Substitutions in a minibinder against TsaE

The target is the tRNA threonylcarbamoyladenosine biosynthesis protein TsaE from Alphaproteobacteria.

Target sequence: MTKPPLPIPPDVSAKPPPRPSVEPPVRSPFSCTLSSAEDTTGLAQRIAQQLHPGDCLLLEGPIGAGKTHFSRSLIQSLMDSPEDVPSPTFTLVQTYDVSAGELWHADLYRLSSLDEIEELGLIDAFDDAICLIEWPDRLAELTPPQALHLTLALDPSDEDARQLTLTWSDPRWQSLLDAIGPKIAGEIPHD

Starting binder sequence: MRRRSARFRRRILALLRAIQREASAELFLALLRVLLRSGFSRRARRRFIRRAARLQREAARRQ

Predicted structure:
């Protein structure tokens, strides 16, 4: 009256198969925590390796949120010989000849008109250079639609941590962030 | 007309020398605003801006 039990399928999980997977794509908006200044530096360095002329990063956040630390880390990673990178708050704009091409680092807070932004040469730089722009709301309708928006905020529970939000519409940034992968929030890389 | 251009040129050159001595957002912004009023061609104004940016980088390195 009893049926024999069905044969158990062979156990094919004796060794885990190599994961065929690509992690799910990073989607805009993307948010994570940077646990330390070293995590911010590591992110800046990884993004730097993928940049080329025409790329624009719009850096948002309050004073002390790490915009200049991110920018300094990025620029220094692209220099043949590391040198100091002053805050553009004190210089308005700095230009660099780095390994990836020309780079513009600007703080737009003091500018009072779009004529000044155009006179600075930023519109051409958006096409011809790598641009790191602090206080980008001054750009208004001149904002490059292809830019990556990077917002840093203080973490109220941890003075060493920062909340990061990335926003974009250009698939260029999707590809870049997928290549950086799980280390966006970042462990310190092992040497 | 030419007298006005000479005044703007002198002011631009004075700002470039000041920028060469000390990196300053106030000096760069002053230069930007003088250039907007100057009547120089867009190409000439662009050259002054790029020259100022180089001088400012050199000044900031010497701090």
């Amino acid at each position: 009256m009893t049926k024999p039990p069905l044969p158990i399928p062979p156990d094919v999980s004796a060794k885990p198969p190599p994961r065929p997977s690509v992690e799910p794509p990073v989607r805009s908006p993307f948010s994570c925590t940077l646990s330390s200044a070293e995590d911010t530096t590591g992110l800046a360095q990884r993004i730097a390796q993928q940049l080329h002329p025409g790329d624009c990063l719009l850096l948002e956040g309050p004073i002390g949120a790490g915009k200049t630390h991110f920018s300094r880390s990025l620029i220094q990673s692209l220099m043949d010989s590391p040198e100091d990178v002053p805050s553009p708050t004190f210089t308005l704009v700095q230009t660099y000849d780095v390994s990836a091409g020309e780079l513009w680092h600007a703080d737009l807070y003091r500018l009072s008109s779009l004529d000044e932004i155009e006179e600075l040469g930023l519109i051409d730089a958006f096409d011809d250079a790598i641009c790191l722009i602090e206080w980008p709301d001054r750009l208004a309708e001149l904002t490059p639609p292809q830019a990556l928006h990077l917002t840093l905020a203080l973490d109220p529970s941890d003075e060493d941590a920062r909340q990061l939000t990335l926003t974009w519409s250009d698939p260029r940034w999707q590809s870049l962030l997928d290549a950086i992968g799980p280390k966006i929030a970042g462990e310190i890389p092992h040497d | 007309m030419r007298r006005r251009s000479a005044r703007f040129r002198r002011r631009i050159l004075a700002l470039l020398r000041a920028i060469q001595r000390e990196a300053s957002a106030e000096l760069f912004l002053a230069l930007l605003r003088v250039l907007l009023r100057s009547g120089f061609s867009r190409r000439a104004r662009r050259r002054f801006i790029r020259r100022a940016a180089r001088l400012q980088r050199e000044a900031a390195r010497r701090q």

Every structure and binding outcome described here is computed, and none has been measured.

1. The starting binder is the first template, meaning the best design so far. F28I replaces a phenylalanine in its second helix that rests against target L92, V93 and L120. If this were the only difference, would predicted binding remain the same? No, it would decrease. The isoleucine keeps only the L92 contact, although binder R42 gains a salt bridge to target D124. The aromatic ring probably spans this hydrophobic patch in a way the shorter, branched side chain cannot.

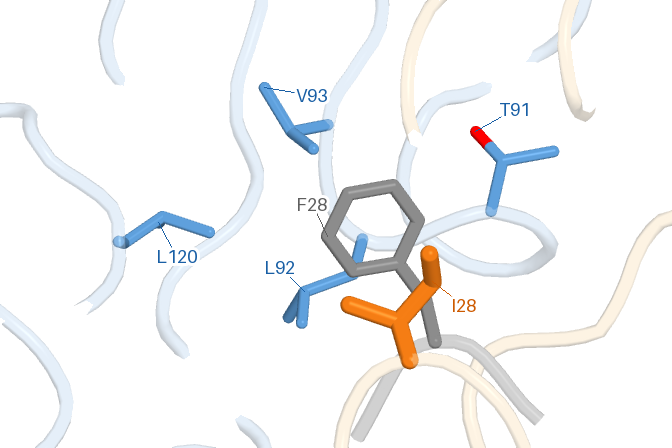
F28I beside target L92, V93 and L120, with the old side chain gray, the new one orange and target residues blue. The close-ups each come from a single predicted structure, whose polar contacts are dashed; the discussion ignores those that don't recur across predictions.

2. Binder Q56, in the third helix, lies against target T91 and hydrogen-bonds to the backbone of T91 and V93. After Q56M, does predicted binding go down? Yes, it falls sharply. The candidate cannot be placed reliably on the target. Methionine is similar in length but has no amide, so the loss of those hydrogen bonds is a likely cause.

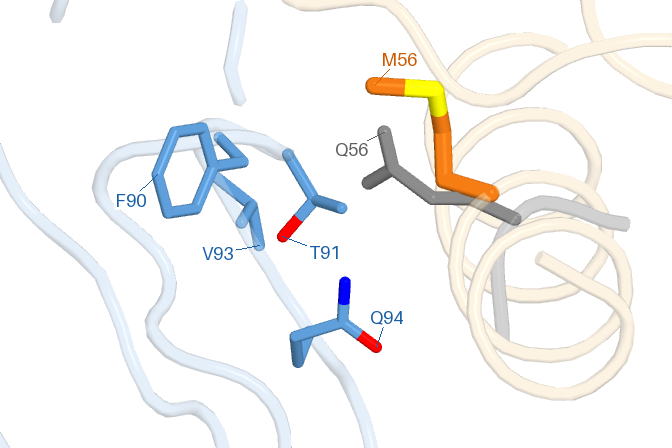
Q56M near target F90, T91, V93 and Q94.

3. In R9L+A25P+L32A, the original R9 has no lasting target contact. Binder A25 shares a backbone hydrogen bond with target F90 and touches F90, T91, L92 and R110, while binder L32 meets target E116, E119 and L120. Is this candidate predicted to be a poorer binder than the template? No, it is about equivalent, and the template stays. P25 touches target F90 and L92 without the hydrogen bond, and A32 keeps only E119. Binder L36 and R45 lose contacts, but L29 now reaches target E116 and L120, and R33 pairs with target E119. These gains may offset the losses.

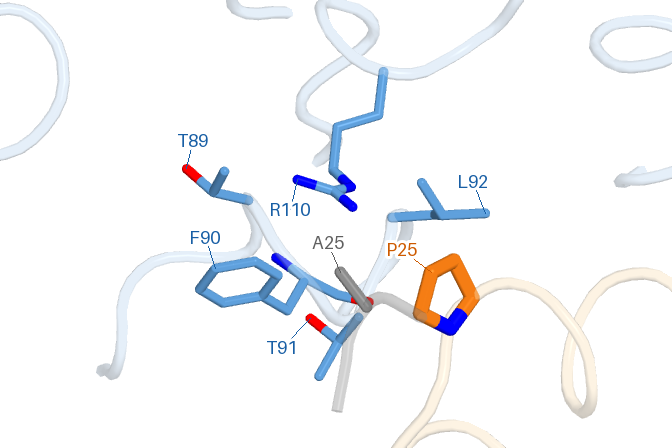
A25P among target F90, T91, L92 and R110.

4. A25P alone replaces the alanine that hydrogen-bonds to target F90 and leaves binder L32 in place. Would the binder be expected to hold on more firmly? No, far less firmly. No dependable bound arrangement emerges. Proline has no backbone NH to donate, and the previous candidate suggests that R9L, L32A or both help to accommodate it.

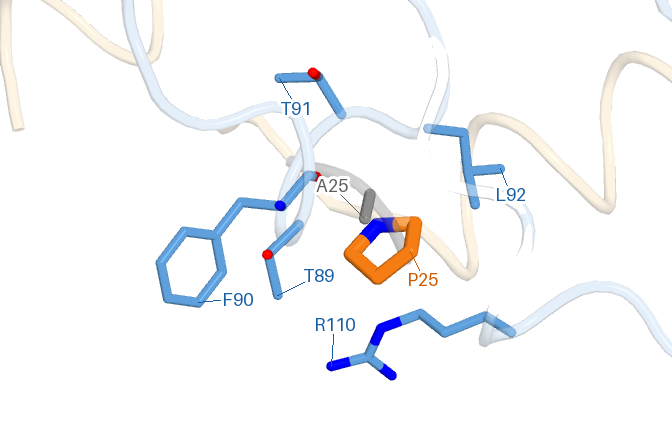
A25P with target T89, F90, T91, L92 and R110.

5. L32K+R61G changes the leucine lying against target E116, E119 and L120 and the arginine that forms a salt bridge with target E83. What does it do to predicted affinity? It lowers it greatly. The binder's position becomes uncertain. Lysine might suit the nearby glutamates, but partly burying its charge beside L120 could be costly, while glycine removes a salt bridge and tends to loosen a helix. Either substitution could be responsible.

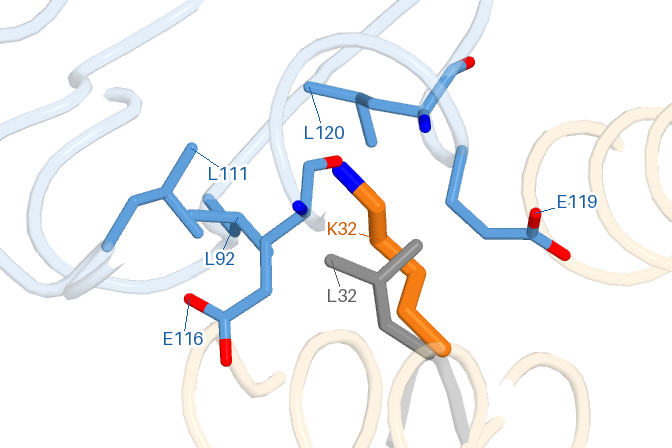
L32K laid onto the template's pose, near target E116, E119 and L120.

6. Binder E26 only grazes target R110, and binder L29 sits against target L92. If E26Q+L29Q were made, would predicted binding suffer? Yes, severely. The modelled complex is too uncertain to show new contacts. A polar amide at position 29 may be a poor partner for the target's leucine, though the loss of charge at position 26 cannot be ruled out.

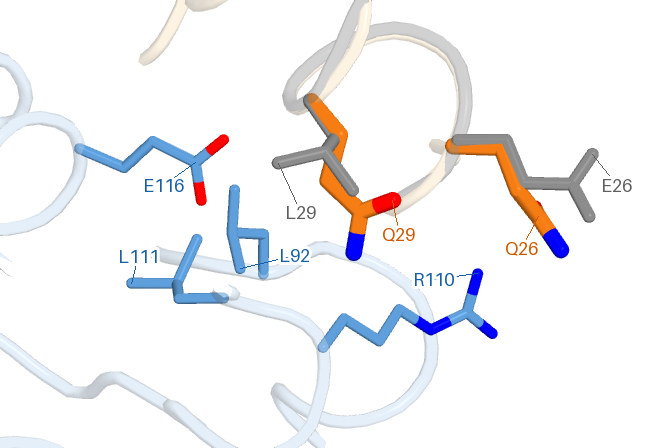
E26Q+L29Q laid onto the template's pose, with target L92, R110, L111 and E116.

7. E22L+S24L+L32A alters two binder loop residues: E22, with no stable target contact, and S24, which brushes target F90 and T91. It also shortens the leucine facing target E116, E119 and L120. With only these differences, would predicted binding remain the same? No, it would decrease greatly. No convincing placement is found. Since L32A is tolerated in candidate 3, the loop leucines may be at fault, or A32 may depend on the substitutions that accompany it there.

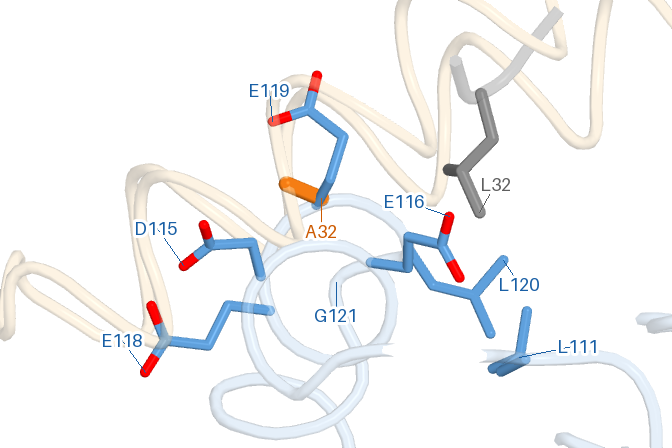
L32A laid onto the template's pose, near target E116, E119 and L120.

8. Binder A23 lightly touches target F90 and T91, and F28 covers target L92, V93 and L120. Binder R57 pairs with target E83 and leans on Y96. After A23L+F28M+R57W, does predicted binding go down? Yes, a long way. The candidate has no well-defined position on the target. Losing both the ring at 28 and the salt bridge at 57 is a plausible cause, but the three effects cannot be separated.

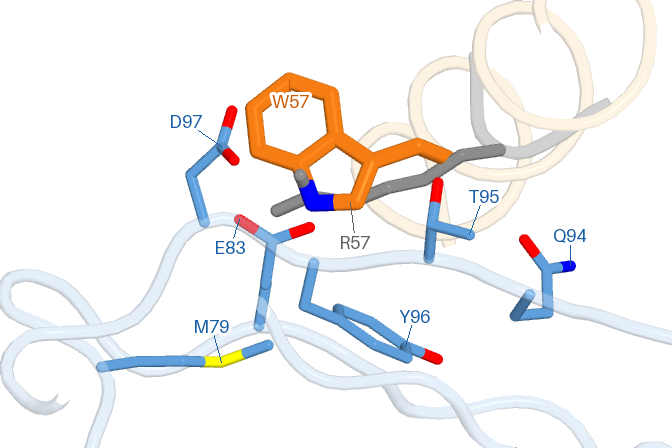
R57W laid onto the template's pose, near target E83, Q94 and Y96.

9. L36Y enlarges a second-helix leucine that lies along target D115, E116 and E119. Is this candidate a poorer predicted binder than the template? Yes, a much poorer one. Its contacts cannot be assigned with confidence. The bulky, rigid ring may not fit against this acidic stretch of the target.

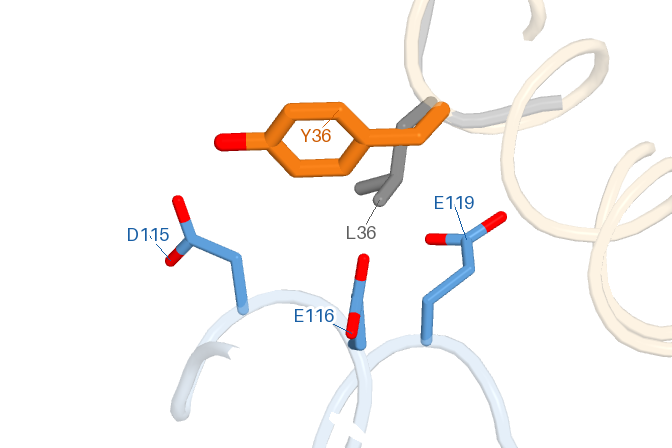
L36Y laid onto the template's pose, beside target D115, E116 and E119.

10. Binder E26 makes only glancing contact with target R110, whereas binder R50 forms a salt bridge with target E102. Given E26W+R50K, would the binder be expected to grip more firmly? No, much less firmly. No reliable complex is modelled. Tryptophan may crowd the edge of the interface, or lysine, despite keeping the charge, may lack the reach and hydrogen-bonding geometry of arginine.

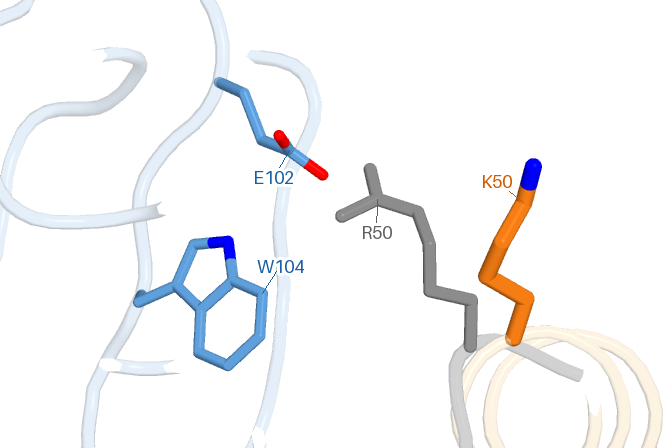
R50K laid onto the template's pose, with target E102 and W104.

11. E26D+L35F changes two peripheral residues, with E26 just reaching target R110 and L35 just reaching target E119. What happens to predicted affinity? It drops steeply. Yet D26 forms a salt bridge with R110, and F35 settles against E119. Binder R46 switches from target D124 to E102, R42 takes up D124, and I49 meets target W104. These apparently favorable contacts do not explain the loss.

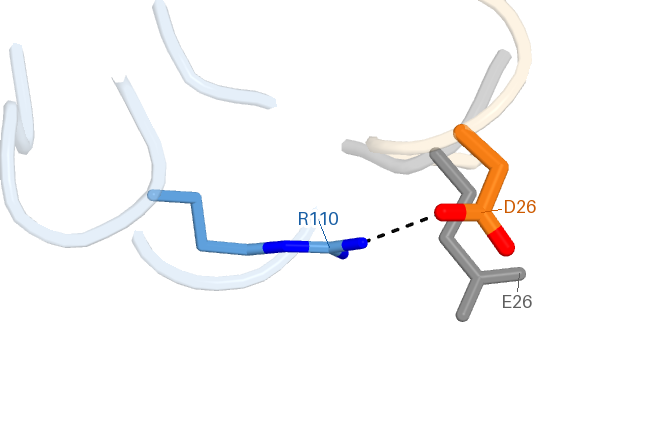
E26D beside target R110.

12. Binder A18, in the first helix, has no persistent target contact, and A60, near the end of the third, skims target P86 and Q94. If A18E+A60L were made, would predicted binding suffer? No, it would improve, and this candidate becomes the template. L60 rests against P86, while E18 still has no steady partner on the target. The larger hydrophobic side chain may fill space that alanine leaves open, although neither substitution is tested alone.

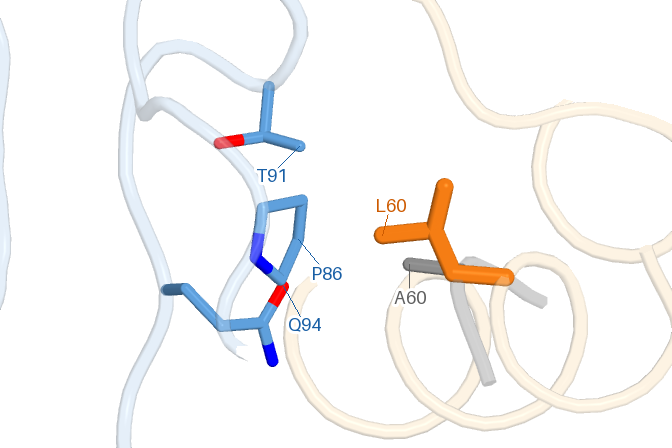
A60L near target P86, T91 and Q94.

13. In the new template, binder A25 still hydrogen-bonds to target F90 and touches F90, T91, L92 and R110. If A25P were the only difference, would predicted binding remain the same? No, it would decrease greatly. Proline retains contact with F90 and R110 but loses the hydrogen bond. Binder L32 and R33 lose their links to target E116, and E26 its salt bridge to target R110. Gains by binder R46 and I49 apparently fail to make up for the disturbed second helix.

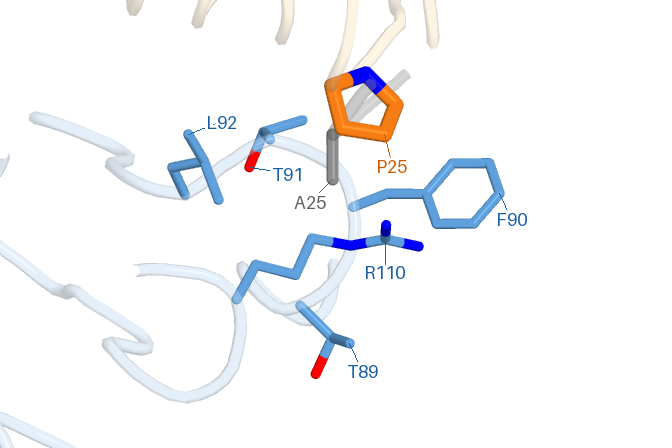
A25P beside target F90, T91, L92 and R110.

14. A25P+F28M replaces both the alanine bonded to target F90 and the ring covering target L92, V93 and L120. Does predicted binding go down? Yes, by a wide margin. P25 touches only target F90 and R110, and M28 scarcely reaches T91 and V93. Binder L32 and L36 also lose contacts, despite gains along the third helix. Methionine seems unable to fill the hydrophobic patch, though proline alone already brings a large loss.

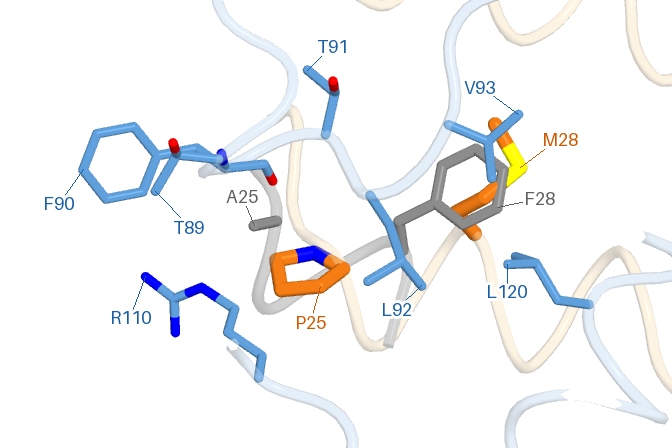
A25P+F28M with target F90, L92, V93, R110 and L120.

15. R2S+A25P+L32A changes an arginine with no lasting target contact, the alanine bonded to target F90, and the leucine against target E116, E119 and L120. Is this candidate predicted to bind more poorly than the template? No, it binds better in the prediction and becomes the template. S2 has no steady contact, P25 meets target F90, L92 and R110, and A32 meets E119 and L120. Binder E26 and L36 lose contacts, but R33 gains target E119, and L29 again reaches target E116 and L120. Together with candidate 3, this suggests that a small residue at 32 lets the proline-bearing helix settle differently. A contribution from R2S remains possible.

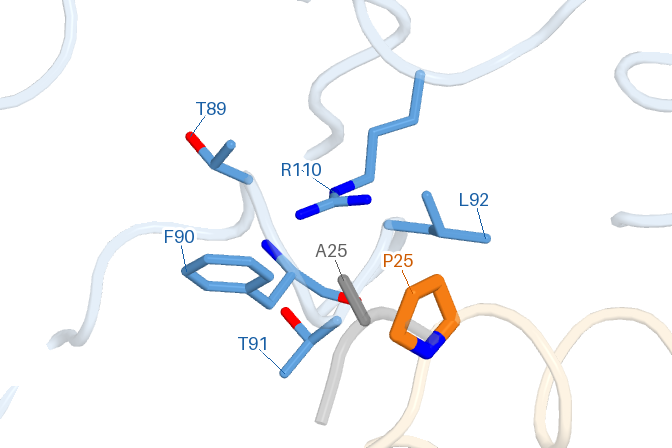
A25P surrounded by target T89, F90, T91, L92 and R110.

16. Binder L36 now only brushes target E119. With L36K, would the binder be expected to hold on more firmly? Yes, more firmly, and the substitution is carried forward. K36 lies against E119, while binder R33 loses its salt bridges to target E116 and E119, and P25 loses target R110. A flexible, positive side chain probably suits this acidic surface, although no salt bridge from the lysine itself appears.

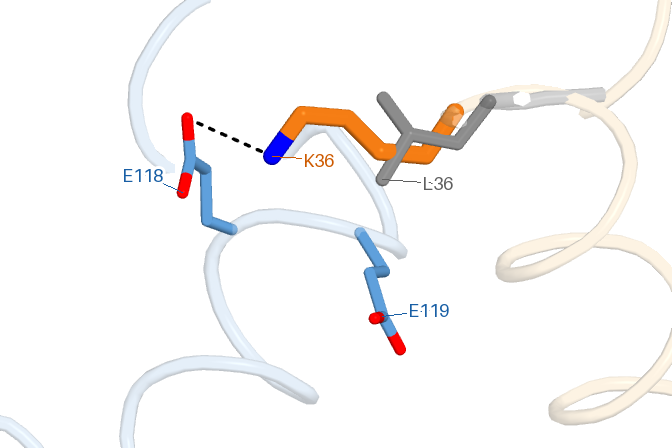
L36K beside target E118 and E119.

17. Q56N shortens the glutamine that, in this template, touches target T91 and hydrogen-bonds to its backbone. What does it do to predicted affinity? It lowers it sharply. N56 makes only faint contact with target T91 and Q94. Binder F28 trades target L92 and L120 for T91, and L29 loses target L111, although R33 regains its salt bridges. Taken with Q56M, this suggests that the position needs both an amide and the length to bring it to the target's backbone.

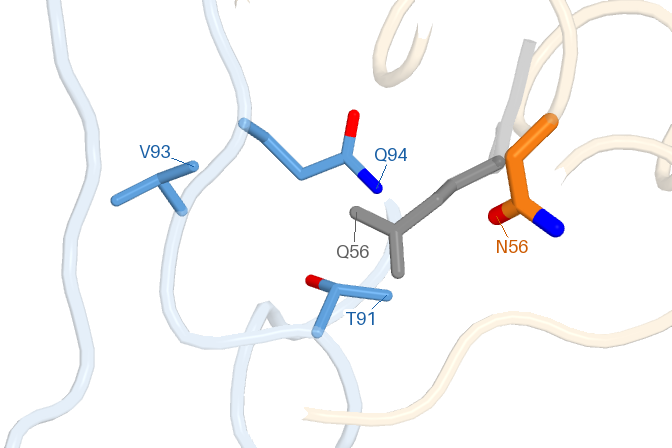
Q56N near target T91, V93 and Q94.

The best design overall is candidate 16, which carries R2S+A18E+A25P+L32A+L36K+A60L. It is predicted to bind far better than the starting binder, and its interface is modelled with confidence.

Final binder sequence: MSRRSARFRRRILALLREIQREASPELFLALARVLKRSGFSRRARRRFIRRAARLQREALRRQ

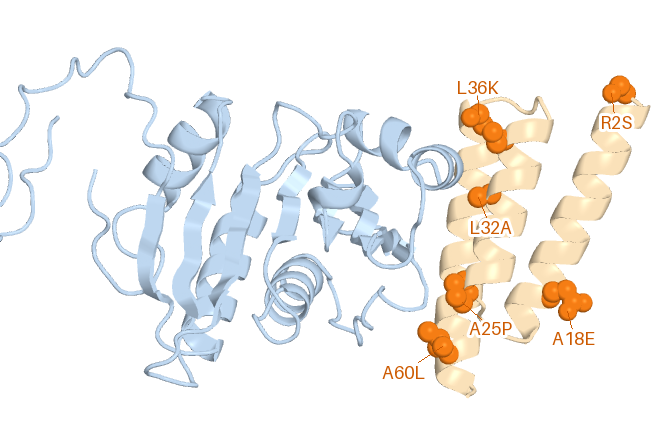
The whole final complex, with the target pale blue, the binder pale orange and side chains that differ from the start as orange spheres.

The predictions favor a binder whose second and third helices carry the interface, with a hydrophobic center. Binder F28 covers target L92, V93 and L120, supported by L29 on target L92, L111 and L120 and by I49 on target W104 and L120. Beside this center, position 56 does best as glutamine, hydrogen-bonded to the backbone of target T91. Leucine at 60 is part of a favorable pair of substitutions, touching target P86 at first and T91 in the final design.

Around the center, the predictions favor positive side chains facing the target's acidic residues. Binder R33 and K36 lie against target E119. Along the third helix, R46 pairs with target E102 and D128, R50 with target D97 and E102, and R61 with target E83. Of these, only K36 has its benefit shown by a single substitution. Proline at 25 is acceptable only in candidates that also have alanine at 32, so the two are best treated as a unit.

The predictions argue against proline at 25 while leucine remains at 32, isoleucine at 28, tyrosine at 36, and methionine or asparagine at 56. Methionine at 28, glutamine at 29, lysine at 32 and changes at 22 to 24, 26, 35, 50, 57 or 61 also call for caution, though they are tried only in combinations. Added contacts alone are no assurance of stronger predicted binding.